Side-chain requirements of a nanobody directed at GK1096

The site considered here, on the UPF0298 protein GK1096 of Geobacillus kaustophilus, mixes lysines and histidines with leucine, proline and aromatic residues. A binder must therefore cover nonpolar surface while compensating any charged or polar groups that it removes from water.

Target sequence: MFPKRQGIIVWLHSLKYGKQLRKFGNIHYISKRLKYAVLYCDMEQVDHVMKKLASLPFVKRVEPSYRPFLKLEFESKGEKEKDSPYPLG

Starting nanobody sequence: QWQLVESGGGLVQAGGSLRLSCTASGFTFSTRGMGWYRQTAGNEREWVAFIDFDGTTLYADSVKGRFTISRDNAKNTVYLQMNSLKPEDTAVYYCATKISSYTGRTSWGQGTPVTVSS

In silico complex, binder last:
Amino acid sequence: MFPKRQGIIVWLHSLKYGKQLRKFGNIHYISKRLKYAVLYCDMEQVDHVMKKLASLPFVKRVEPSYRPFLKLEFESKGEKEKDSPYPLG
Amino acid sequence: QWQLVESGGGLVQAGGSLRLSCTASGFTFSTRGMGWYRQTAGNEREWVAFIDFDGTTLYADSVKGRFTISRDNAKNTVYLQMNSLKPEDTAVYYCATKISSYTGRTSWGQGTPVTVSS
């Protein structure tokens, strides 16, 4: 059974409270330089989760990732964490 | 017009408690997340606590365990229970809600001052 997951890009005003995003999904990546996080959640919950995230005081904006499941960065651990918010599909 | 009116501020000794209220009008309160912020002179407003429409709460590290945010949708009111107050909690407290998720524009109340003396 393949997971039906959607990536959500969360742009932050501040990194200070980024760990609190864990209440909304699995944090896949955080860019300290660009101040964003990438979260994954079930496809059925995407609209609900995006609405909740967008209302947060420390969130600047949210947008869906057009690549809902990205596995390329796990194939060679440690090297794909650079400040690139959009992994290549 | 969207209106947010804070109340409950005042002077209290360190270790004391206060309960702030914020009554909303002009929008559908029950579908919106509500936040409390505070501001000292010469500084930017600092986020304090947040409660979403489904009851999920978040707190700034500086107030965790001491402050509790809650809401009463029947009264269009959000509360901030502040316990174990410290002099550094002295500030003007504002409630707020985002007007548009697209622009991030925020509606603010006029604020309620809280002074914590040692």

Residues are numbered sequentially along each chain, not by an antibody scheme. All structures and changes in binding are computational predictions rather than observations. Each variant is made from, and compared with, the best design so far, called the parent.

In the starting design, the binder's framework residues Y37, W47 and A60 together cover target Y17, P57 and F58. Its CDR2 loop spans target helix residues including Q20, K23 and K52, while its CDR3 reaches the target backbone between A54 and V59.

(1) L58K edits a CDR2 leucine that rests against target Q20, K23, L56 and F58. Predicted affinity falls. The variant cannot be placed reliably on the target, but a positive charge is plausibly unwelcome between nonpolar side chains and another lysine.

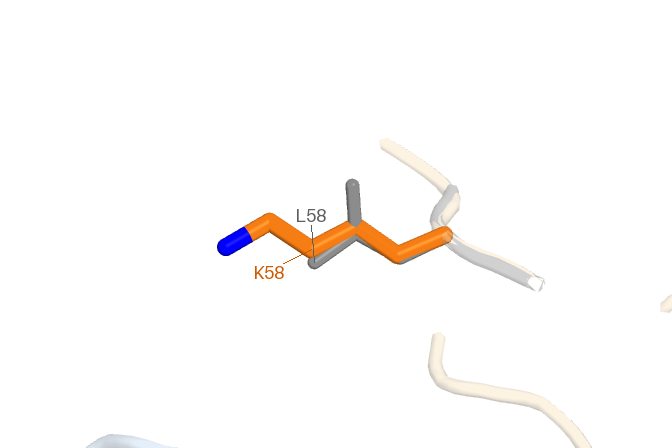
Binder edit L58K, with the old binder overlaid on the new pose, the old side chain gray and the new one orange; target residues, blue in close-ups, are too distant to appear here. Throughout, dashed lines are the polar contacts of just the one model drawn; the text follows the consensus of the predictions, so the two can differ.

(2) F50E puts a carboxylate in place of the CDR2 ring that covers target S55, L56 and P57. The edit is predicted to be severely damaging. No dependable structure emerges; the likely costs are lost nonpolar contact and the burial of a charge.

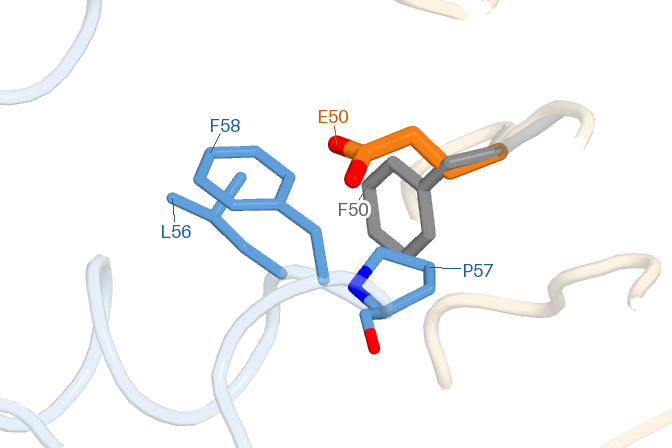
F50E near target L56, P57 and F58, with the old binder overlaid on the new pose.

(3) S101P alters a CDR3 serine that only grazes target A54. It is predicted to be tolerated, without benefit, and is not kept. The proline meets target K51, and binder D52, D61 and Y102 gain polar contacts. However, binder F53 leaves target H48 and K52, and a backbone hydrogen bond to target K23 disappears, so gains and losses may cancel.

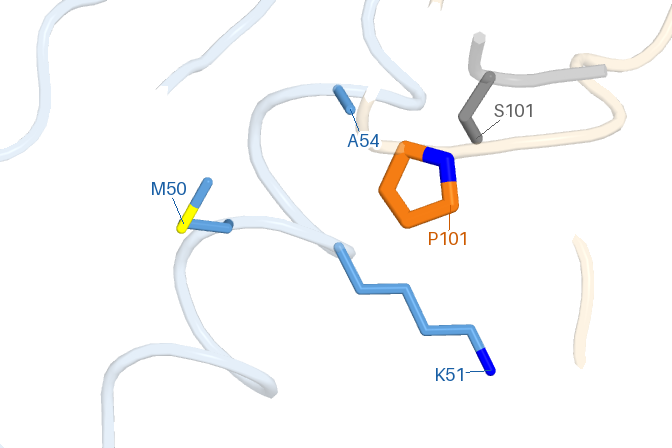
S101P with target M50, K51 and A54.

(4) F50N exchanges the ring over target S55, L56 and P57 for a small, neutral amide. This is expected to hurt. The new contacts are uncertain, but the result suggests that charge alone does not explain the loss with glutamate.

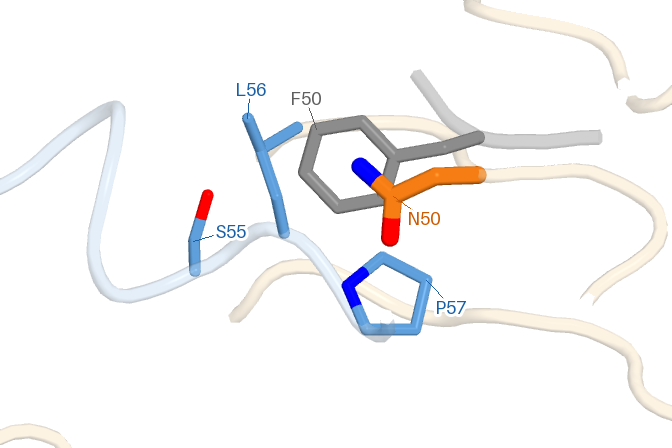
F50N with target S55, L56 and P57.

(5) S101M gives the serine beside target A54 a long, flexible replacement. Predicted affinity is essentially unchanged. The methionine lies against target M50, A54 and V62, with a hydrogen bond between its backbone and that of V62, and binder D52 pairs with target K52. Contacts lost by binder W47, T57 and L58 may offset these additions.

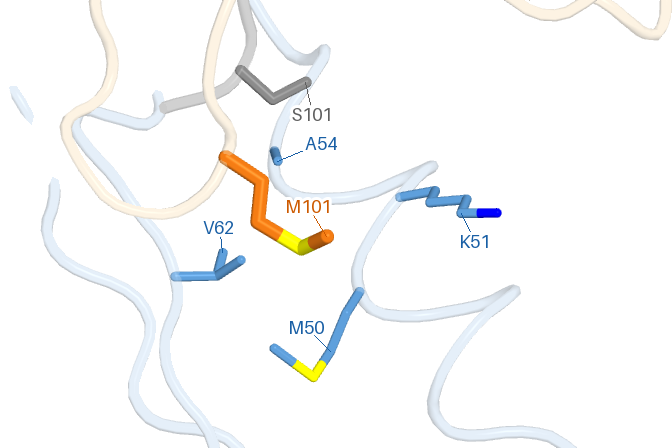
S101M with target M50, K51, A54 and V62.

(6) T31I changes a CDR1 threonine that has no persistent contact with the target. The edit is predicted to be neutral. Isoleucine also stays clear of the target, which probably explains the indifference, although some contacts shift elsewhere.

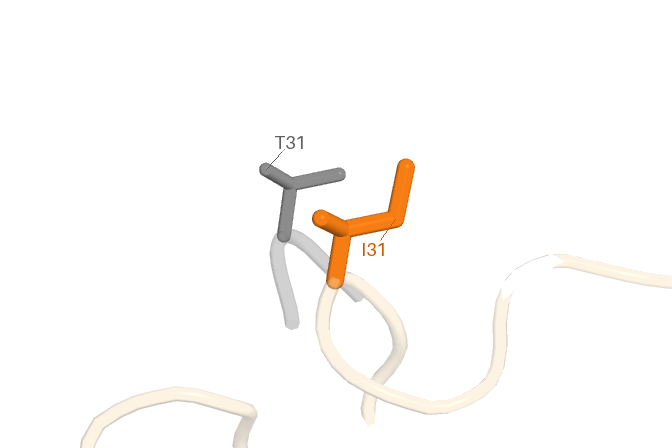
T31I, with no target residue near enough to be drawn.

(7) L58I/K98H changes both the leucine against target Q20, K23, L56 and F58 and a CDR3 lysine that hydrogen-bonds to the backbone of target A54, L56 and V59. The pair is predicted to destabilize the complex. No trustworthy geometry results. Histidine may lack the reach of lysine, and β-branched isoleucine may fit poorly, but their effects cannot be separated.

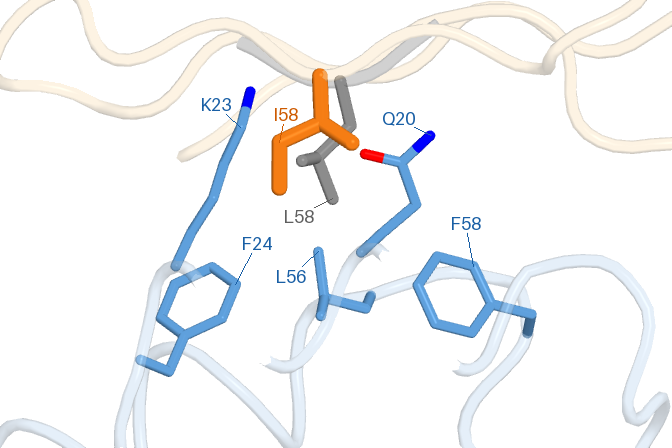
The L58I edit with target Q20, K23, F24, L56 and F58.

(8) F53Y adds a hydroxyl to the CDR2 ring that leans on target H48 and K52. The change is predicted to be tolerated but brings no gain. Tyrosine hydrogen-bonds to target H48 in place of the earlier packing, apparently an even exchange, while binder Y102 picks up target G89.

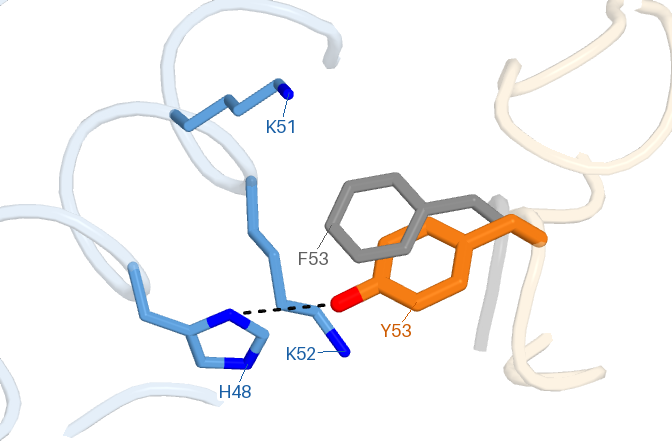
F53Y with target H48, K51 and K52.

(9) K98W replaces the lysine that touches target S55 and bonds to the backbone of target A54, L56 and V59. Predicted affinity falls sharply. The bound arrangement is unresolved, but an ammonium group can donate hydrogen bonds to several carbonyls at once, a role that a bulky indole is unlikely to fill.

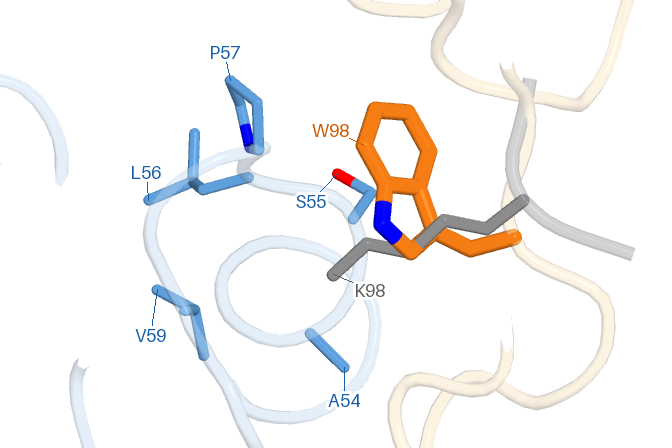
K98W with target A54, S55, L56, P57 and V59.

(10) F50V substitutes a small, branched hydrocarbon for the ring on target S55, L56 and P57. It is predicted to be damaging. Although its contacts cannot be assigned, hydrophobicity alone appears insufficient: glutamate, asparagine and valine all lack the broad face that phenylalanine offers the target proline.

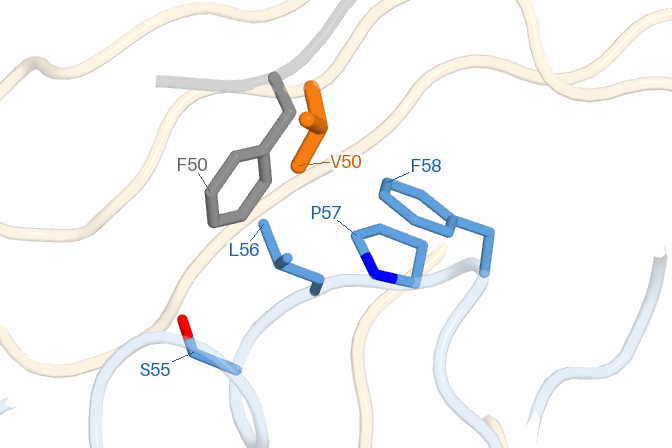
F50V with target S55, L56, P57 and F58.

(11) D54H/Y59L edits two CDR2 residues, an aspartate salt-bridged to target K52 and a tyrosine with a backbone hydrogen bond to target Q20. Together the edits are expected to hurt, and the starting design remains the parent. Loss of the charge pair is a reasonable explanation, but without a reliable structure or separate variants neither edit can be blamed.

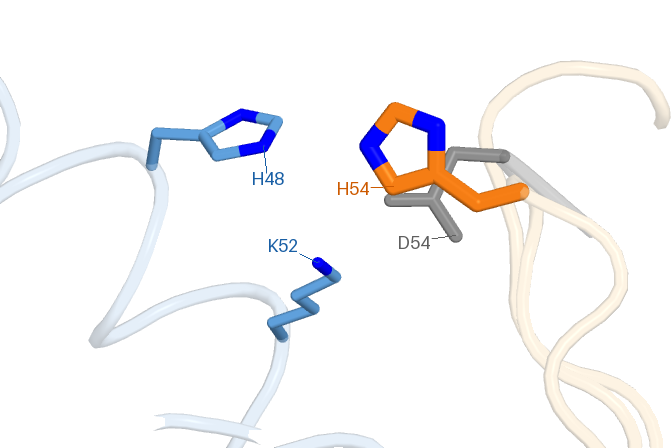
The D54H edit with target H48 and K52.

(12) G104D places a carboxylate at a CDR3 glycine that makes no lasting target contact. It is predicted to be slightly advantageous, and this variant becomes the parent. The aspartate hydrogen-bonds to target H13 and lies against target K60, while binder W47 gains contact with target Q20. An acid probably suits this basic neighborhood, although no salt bridge is modelled for it.

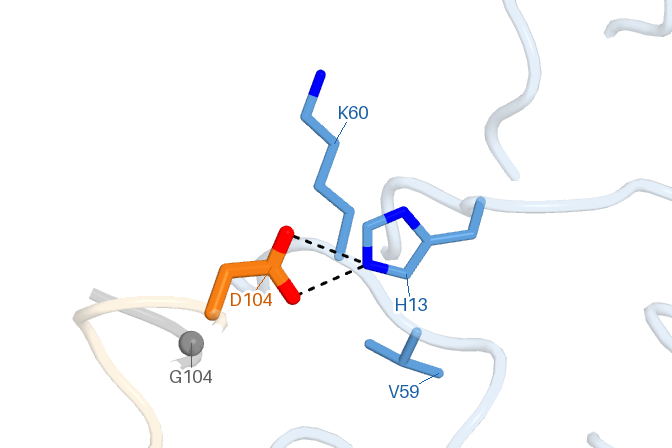
G104D with target H13, V59 and K60.

(13) L58K recurs in the parent carrying G104D, where the leucine contacts target K23, F24, L56 and F58. It is predicted to destabilize the complex strongly. Again the binder has no well-defined placement, and both results are consistent with a penalty for bringing positive charge into a largely nonpolar patch beside target K23.

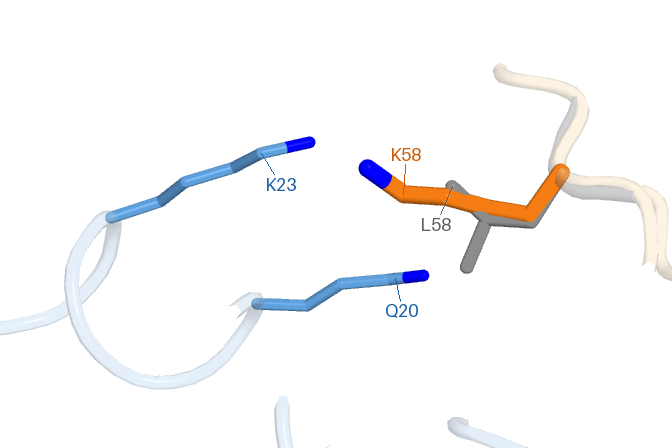
L58K near target Q20 and K23, with the old binder overlaid on the new pose.

(14) F53W enlarges the ring that sits against target H48 and K52. Predicted affinity rises, and the edit joins G104D in the parent. The indole lies along target K51, K52 and S55. Its wider face probably covers more of the lysines' hydrocarbon stems, outweighing a lost hydrogen bond between binder D52 and target S55.

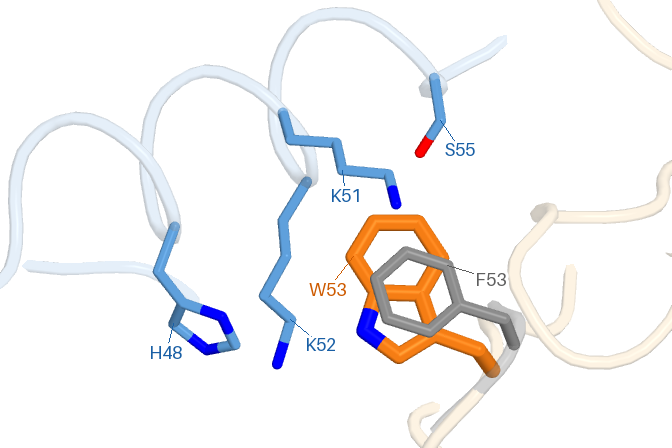
F53W with target H48, K51, K52 and S55.

(15) W53L trades that indole, on target K51, K52 and S55, for a smaller aliphatic group. This is expected to hurt considerably. Leucine only brushes target K52, and the salt bridge from binder D52 to that lysine is reduced to simple contact. Binder Y37 and W47 also lose target P57 and F58, respectively, suggesting that a large ring here helps to seat the wider interface.

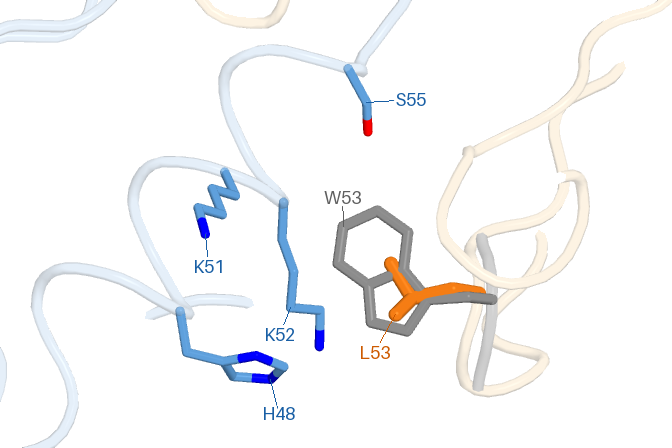
W53L with target H48, K51, K52 and S55.

(16) T56I/I99V changes a CDR2 threonine, in only marginal contact with target K52 in this parent, and a CDR3 isoleucine with no stable target contact. The combination is predicted to stabilize the complex, and both edits are retained. Binder I56 settles against target K23 and F24, whereas V99 remains off the interface. Added nonpolar contact at position 56 is a plausible cause, but no variant isolates it, and an indirect effect of I99V remains possible.

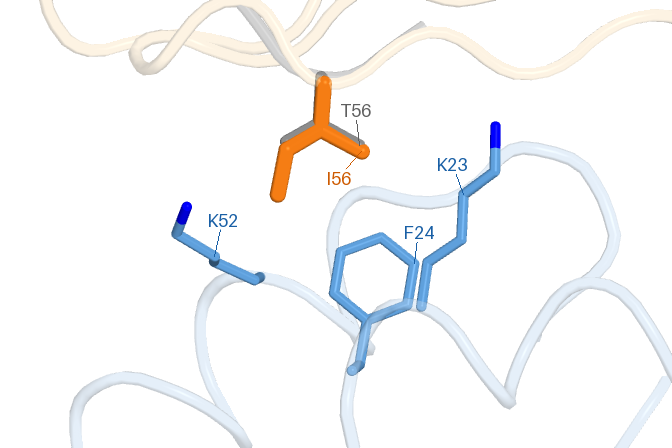
The T56I edit with target K23, F24 and K52.

The best design overall is variant 16, which carries F53W/T56I/I99V/G104D. Its predicted binding is much more favorable than that of the starting design, although confidence in the modelled interface is only moderate.

Final sequence: QWQLVESGGGLVQAGGSLRLSCTASGFTFSTRGMGWYRQTAGNEREWVAFIDWDGITLYADSVKGRFTISRDNAKNTVYLQMNSLKPEDTAVYYCATKVSSYTDRTSWGQGTPVTVSS

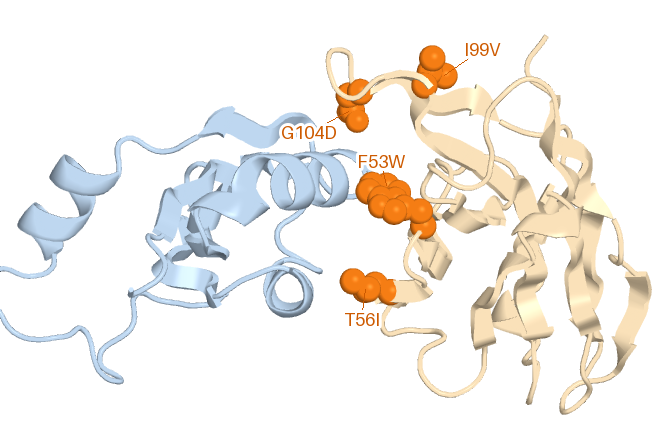
The final complex, with the target pale blue, the binder pale orange and side chains that differ from the start shown as orange spheres.

For this target, the predictions favor a binder with broad aromatic faces in CDR2: phenylalanine at position 50 over target S55 to P57, and tryptophan at 53 along target K51, K52 and S55. They also favor leucine at 58 beside target K23 and F24, and lysine at 98 to donate hydrogen bonds to the target backbone. Isoleucine at 56 extends the nonpolar contact, though it is supported only together with V99. Binder Y37 and W47 cover target P57 but are untested.

Around these positions, the favored design presents acids to basic groups, with binder D52 and D54 pairing with target K52, and D104 adding a slight predicted gain near target H13 and K60. The edits tried at binder positions 31 and 101 make little difference, even when they add contacts. The predictions argue against smaller or charged replacements at 50, leucine in place of the ring at 53, positive charge at 58 and a bulky aromatic at 98.